# Minibinder substitutions against a Sulfolobaceae SWIM-type domain-containing protein

A helical methionine lay at the centre of the binding site on this SWIM-type domain-containing protein from Sulfolobaceae, within a hydrophobic patch bordered by arginines and lysines. A 78-residue minibinder covered the patch with its helices 2 and 5. All structures and binding changes described here were computed, and none was measured.

Target sequence: MDIKIIKTEKKGDFEEIEGLVPARCALGYYHVKVTIKGFRLIDSYCECGGKLCPHAVKLEMAFFRRRRELSS

Starting design: SRLRMIIRNMRSYASNIAFILDVASEVMRLLNLGASRRVLRSAIRLLKRLQKSKYFRKNYSDMQRDIVAEFVMDEENA

Predicted starting complex, target first:
Amino acid sequence: MDIKIIKTEKKGDFEEIEGLVPARCALGYYHVKVTIKGFRLIDSYCECGGKLCPHAVKLEMAFFRRRRELSS
Amino acid sequence: SRLRMIIRNMRSYASNIAFILDVASEVMRLLNLGASRRVLRSAIRLLKRLQKSKYFRKNYSDMQRDIVAEFVMDEENA
């Protein structure tokens, strides 16, 4: 199951990313939102209930991998 | 390497969250730069060593340790 980036917005130095991250132990996806400044995660939301959680980090990694692909 | 220095200073961080965020930020920087396979493998070795650290395992939450594991798994599966 792949991570799905739903929406990205750049607001000045911040990037706001919304996506679906596959649930590991259940069917379906968690809705995840992260706010990034540079390479630093500064805020996050995940349906799993955790603020700084592996799902938020997975979404962030997917975002940077996608950005790297588009710029190469 | 920047990651090596971050991990060496783990006990000097003001909080566990601050340490995890610096580790994550450095990993994201490497991904954004398209770091070479050798650089990423070296980074992963450092993270695996961190995972085995007694201090890290004892003092960090399951969720925080899972974040480091996620970096290791992502690169190994890439």

Each mutant was built on and compared with the template, the best design up to that point.

1. M73R was predicted to be harmless, and the starting design remained the template. Neither methionine nor arginine at this helix 5 position kept a lasting contact with the target, which probably explains why the added charge made no difference.

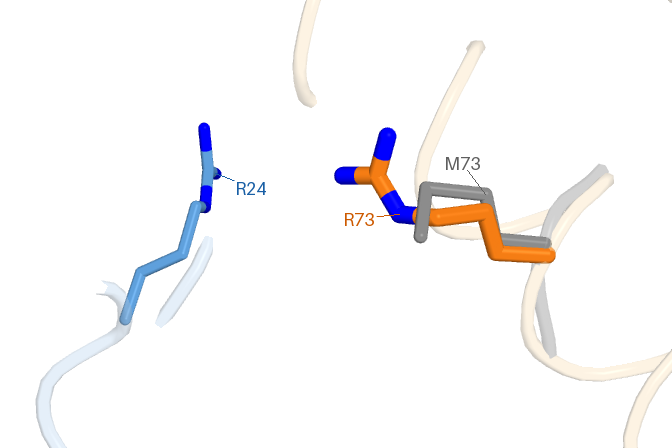
Binder substitution M73R with target Arg24, showing the old side chain in gray, the new one in orange and the target in blue. Throughout, dashed lines are the polar contacts of just the one model drawn; the discussion ignores those that don't recur across predictions.

2. L31Y was predicted to weaken binding and was not kept. Leu31, on binder helix 2, rested against target Met61, and so did the tyrosine. The contacts alone did not explain the loss, though the larger, more polar ring may have fitted less well.

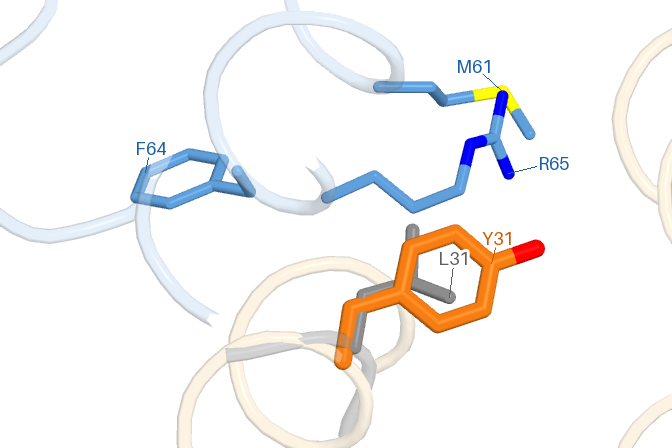
Binder substitution L31Y with target Met61, Phe64 and Arg65.

3. With F71A, computed binding went down sharply, and the template stood. Phe71 on binder helix 5 had covered target Val57 and Met61, whereas the mutant could not be placed reliably on the target. Alanine was probably too short to cover this hydrophobic surface.

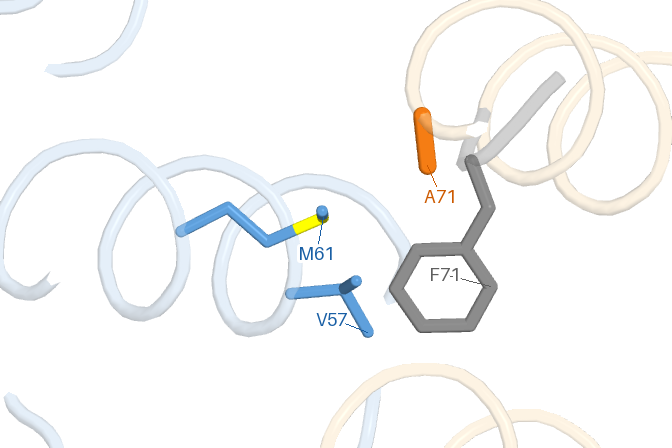
Binder substitution F71A with target Val57 and Met61.

4. D22P, N32G and E70S together were predicted to be very harmful and were dropped. In the template, Asp22 and Glu70 formed salt bridges with target Arg40 and Lys58, respectively, while binder Asn32 touched target Phe39 and Phe64 and hydrogen-bonded to Arg67. The mutant had no dependable binding mode. It lacked two acidic groups and carried two poor helix formers in helix 2, but no single substitution could be blamed.

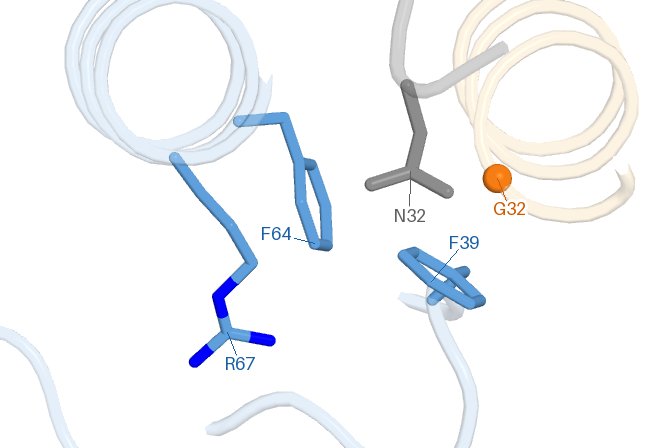
Binder substitution N32G with target Phe39, Phe64 and Arg67.

5. M73Y left predicted affinity about level and was not adopted. Like methionine and arginine before it, tyrosine found no consistent partner on the target, suggesting that binder position 73 tolerated quite varied side chains.

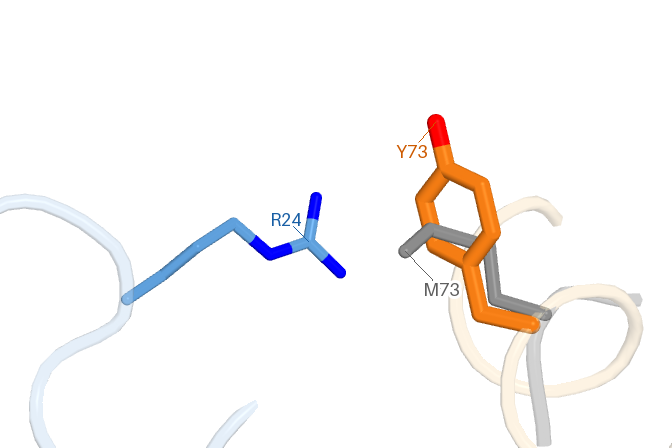
Binder substitution M73Y with target Arg24.

6. E70R made predicted binding far weaker, so the glutamate stayed. Binder Glu70 had lain against target Lys58 and paired with its charge, while the mutant's placement was uncertain. A long, positive side chain was probably repelled by this basic stretch of the target helix.

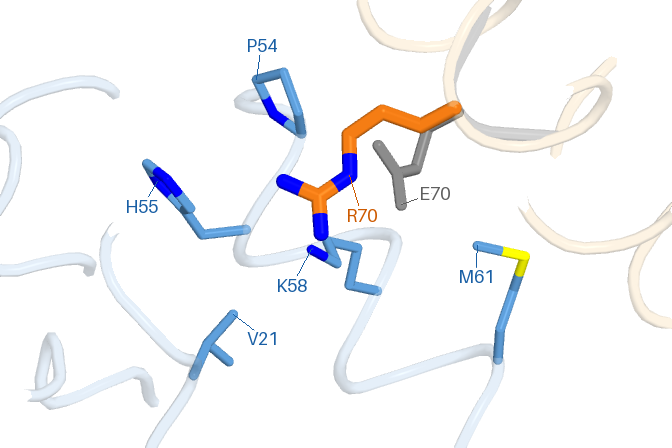
Binder substitution E70R, with the mutant laid onto the template's pose, beside target Val21, Pro54, His55, Lys58 and Met61.

7. For L33W, I67L and A78Q in combination, predicted affinity fell, and none was retained. Ile67 on binder helix 5 had contacted target Leu52, Cys53, Pro54 and Val57, but leucine reached only Val57. Binder position 33 lost a marginal contact with target Arg68, while terminal position 78 went from grazing target Arg65 to resting on it. Poorer packing by the differently branched leucine was a plausible cause, although it was not tested alone.

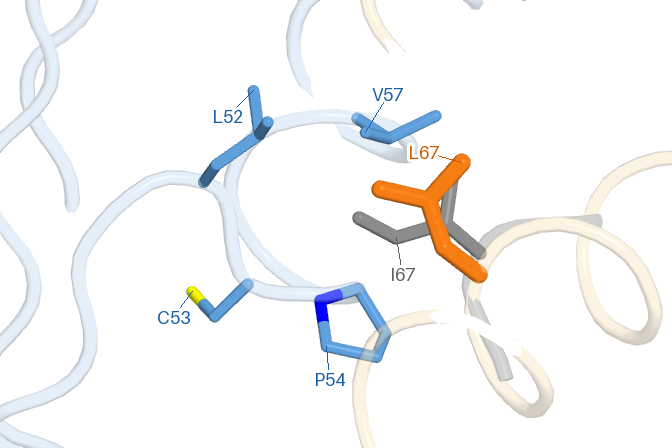
Binder substitution I67L with target Leu52, Cys53, Pro54 and Val57.

8. D22V, E70W and A78G were jointly predicted to weaken binding greatly and were discarded. No convincing complex emerged. The binder lost the acidic partners of target Arg40 and Lys58, along with an alanine that had only brushed target Arg65. Poorer charge matching or the bulk of tryptophan may have contributed, but the effects could not be separated.

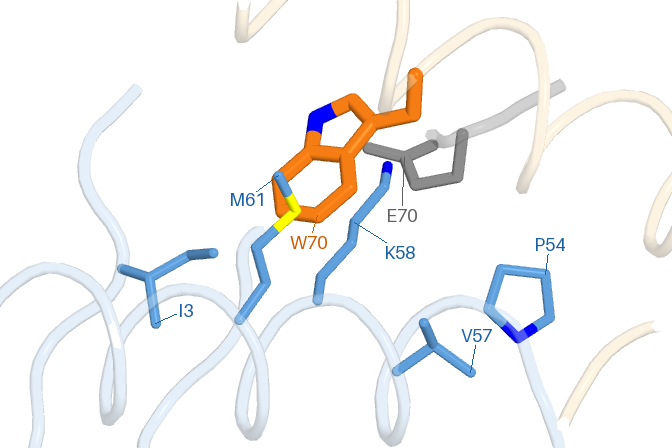
Binder substitution E70W with target Ile3, Pro54, Val57, Lys58 and Met61.

9. L21A was predicted to strengthen binding greatly, and this mutant became the template. Leu21 on binder helix 2 had touched target Arg40, Leu41 and Leu52, of which alanine kept only Leu52. The binder shifted, bringing its Ile17 against target Leu52, Cys53 and Pro54. Meanwhile, binder Asp22 lost its salt bridge to target Arg40, and binder Met28 left target Phe39 and Glu60. Despite its contacts, the leucine may have propped the binder away from a better fit.

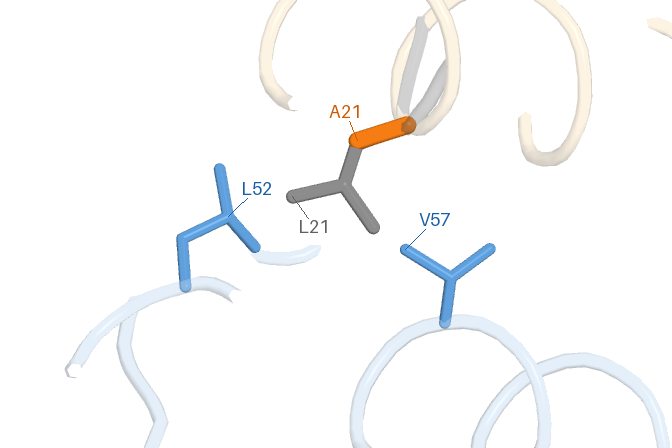
Binder substitution L21A, with the old binder laid onto the new pose, beside target Leu52 and Val57.

10. Predicted affinity rose with I17A, which joined L21A in the template. One helical turn from binder Ala21, the new alanine retained target Leu52 but gave up Cys53 and Pro54. Binder Asp22 regained its salt bridge with target Arg40, and binder Asn32 gained a hydrogen bond to the backbone of target Phe64. Binder Met63 and Ile67 lost contact with target Lys58, and Ile67 also with target Met61. Less bulk on this face probably let helix 2 settle more comfortably.

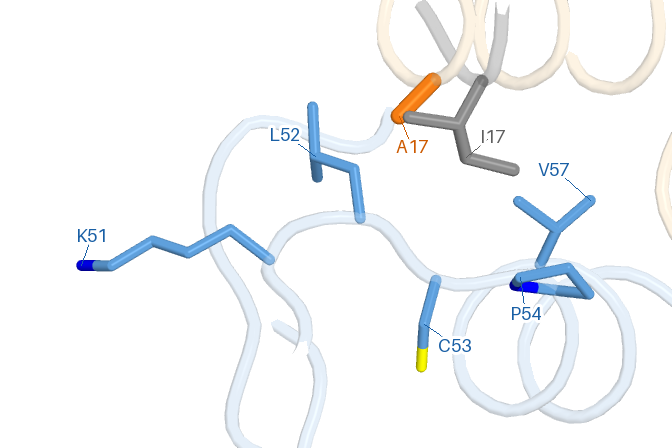
Binder substitution I17A with target Lys51, Leu52, Cys53, Pro54 and Val57.

11. N32E sent computed binding steeply down and was rejected. The glutamate kept contact with target Phe39 and formed a salt bridge with Arg67, but lost asparagine's packing and backbone hydrogen bond with target Phe64. Binder Ala24 and Met28 also parted from target Met61 and Arg65, respectively, and the backbone of binder Leu31 lost a hydrogen bond to target Arg68. The longer, charged side chain apparently disturbed helix 2 more than a salt bridge could repay.

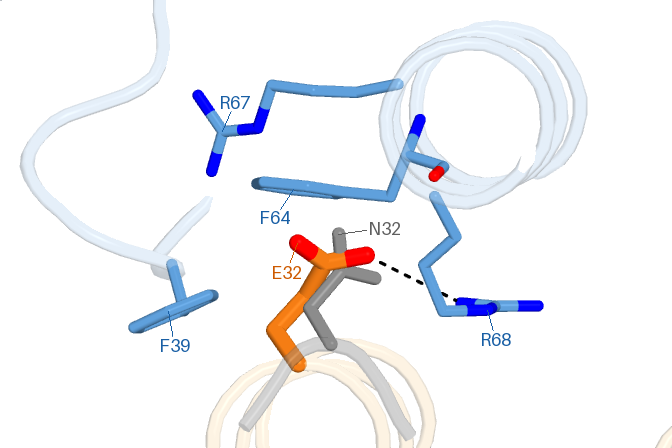
Binder substitution N32E with target Phe39, Phe64, Arg67 and Arg68.

12. M63A was predicted to be harmless but did not displace the template. Met63 on binder helix 5 had touched target Arg24, Pro54 and His55, and alanine still reached Arg24 and Pro54. The salt bridge from binder Glu70 to target Lys58 also disappeared, suggesting that neither it nor the long methionine was essential here.

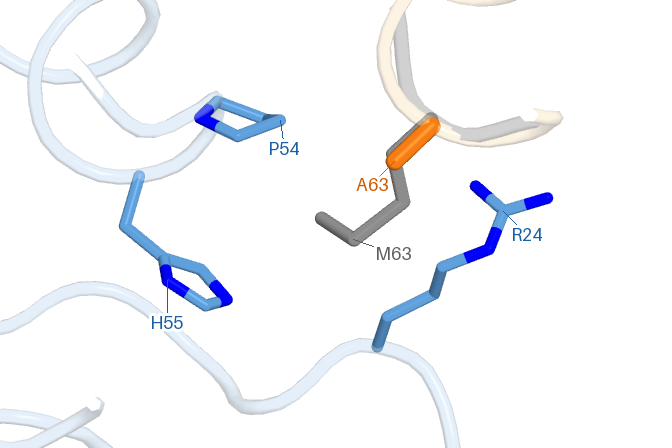
Binder substitution M63A with target Arg24, Pro54 and His55.

13. With D66E, computed binding stayed about the same, as did the choice of template. Both aspartate and glutamate at this helix 5 position formed a salt bridge with target Arg24. The flexible arginine could presumably accommodate either length.

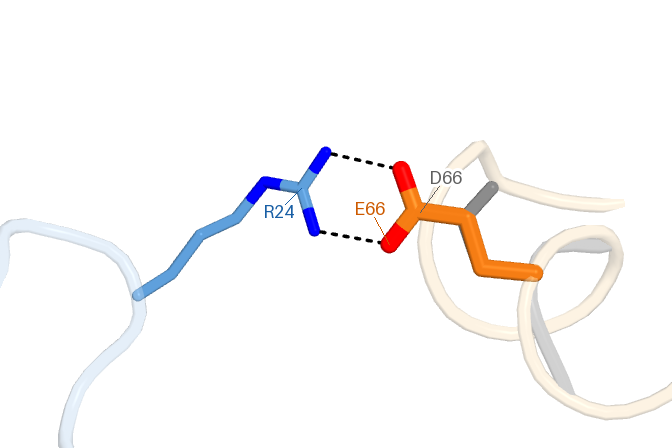
Binder substitution D66E with target Arg24.

14. The binder substitutions R29K, K58R and F71L were together predicted to be helpful, and all three entered the template. Lys29 lay against target Phe39 as arginine had, and Leu71 kept phenylalanine's contact with target Met61. Position 58, on binder helix 4, had no lasting target contact before or after. Binder Ile20 and Ile67 gained contacts with target Val57 and Lys58, respectively, although binder Met28 left target Arg65 and binder Arg2 approached the like charge of target Arg40. Better overall packing may have explained the gain, but no one substitution could be credited.

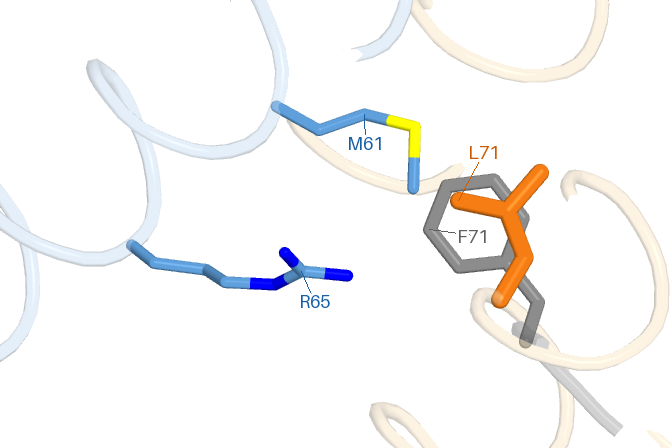
Binder substitution F71L with target Met61 and Arg65.

15. E70D made little difference to predicted binding and was not carried forward. Binder Glu70 had formed salt bridges with target Lys58 and Arg65 and leaned on Met61, whereas the shorter aspartate only skimmed Met61 and Arg65. Taken with E70R, this suggested that compatible charge mattered more than any particular salt bridge.

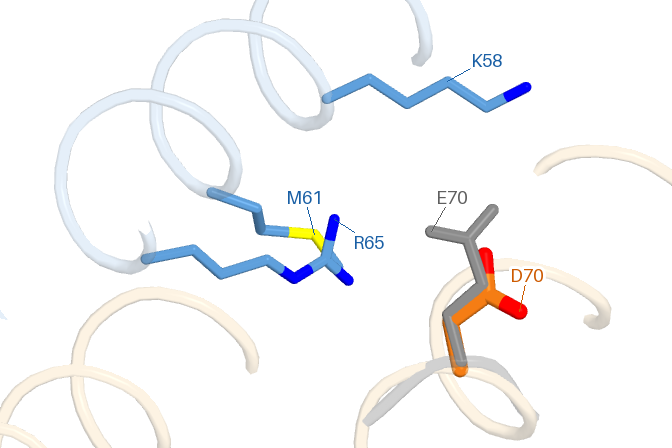
Binder substitution E70D with target Lys58, Met61 and Arg65.

16. Predicted affinity held roughly steady with N32S, leaving the template in place. Serine stayed against target Phe39 but lost asparagine's packing and hydrogen bond with target Phe64, and binder Asp22 lost its salt bridge to target Arg40. The Phe64 contacts therefore seemed dispensable, so the penalty for N32E more likely arose from glutamate's length or charge.

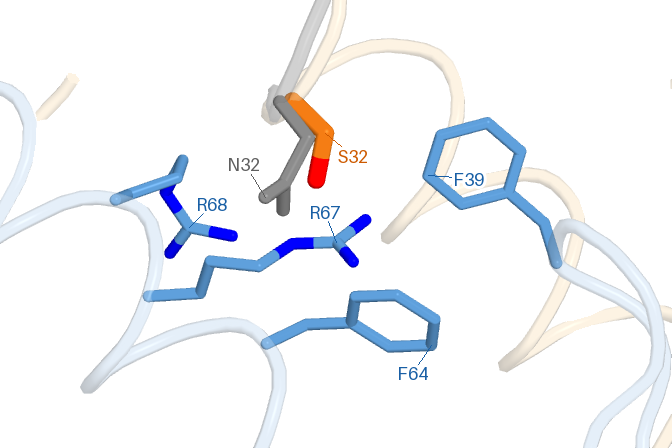
Binder substitution N32S with target Phe39, Phe64, Arg67 and Arg68.

The best design overall was mutant 14, carrying I17A, L21A, R29K, K58R and F71L. Its predicted binding was far stronger than that of the starting design, and its interface was modelled with confidence.

Final design: SRLRMIIRNMRSYASNAAFIADVASEVMKLLNLGASRRVLRSAIRLLKRLQKSKYFRRNYSDMQRDIVAELVMDEENA

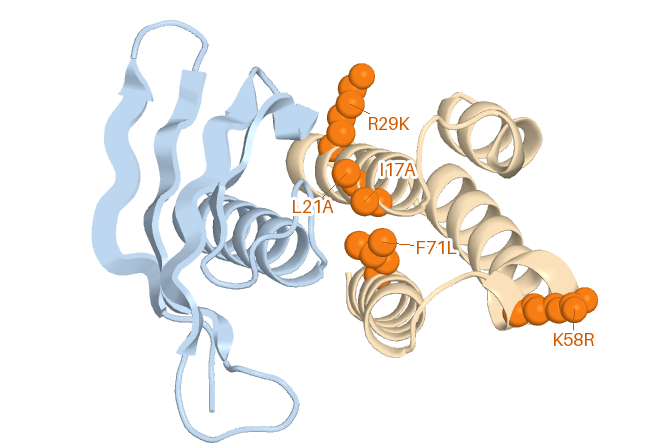
The whole final complex, with the target in pale blue, the binder in pale orange and the side chains that differ from the start as orange spheres.

The predictions favored a binder that covered target Val57, Met61 and Phe64 with hydrophobic side chains, supplied here by Ile20, Ala24 and Met28 on helix 2 and Ile67 and Leu71 on helix 5. Binder position 71 accommodated leucine or phenylalanine, while positions 17 and 21, near target Leu52, did better as alanine. Beside target Phe39, binder position 32 suited a compact, neutral polar residue such as asparagine or serine. Around this core, binder Asp22, Asp66, Glu70 and Asp74 met target Arg40, Arg24, Lys58 and Arg65, with either acid serving at 66 and 70. Binder positions 63 and 73 tolerated the substitutions tried. The predictions argued against arginine at 70, alanine at 71, glutamate at 32 and, less strongly, tyrosine at 31.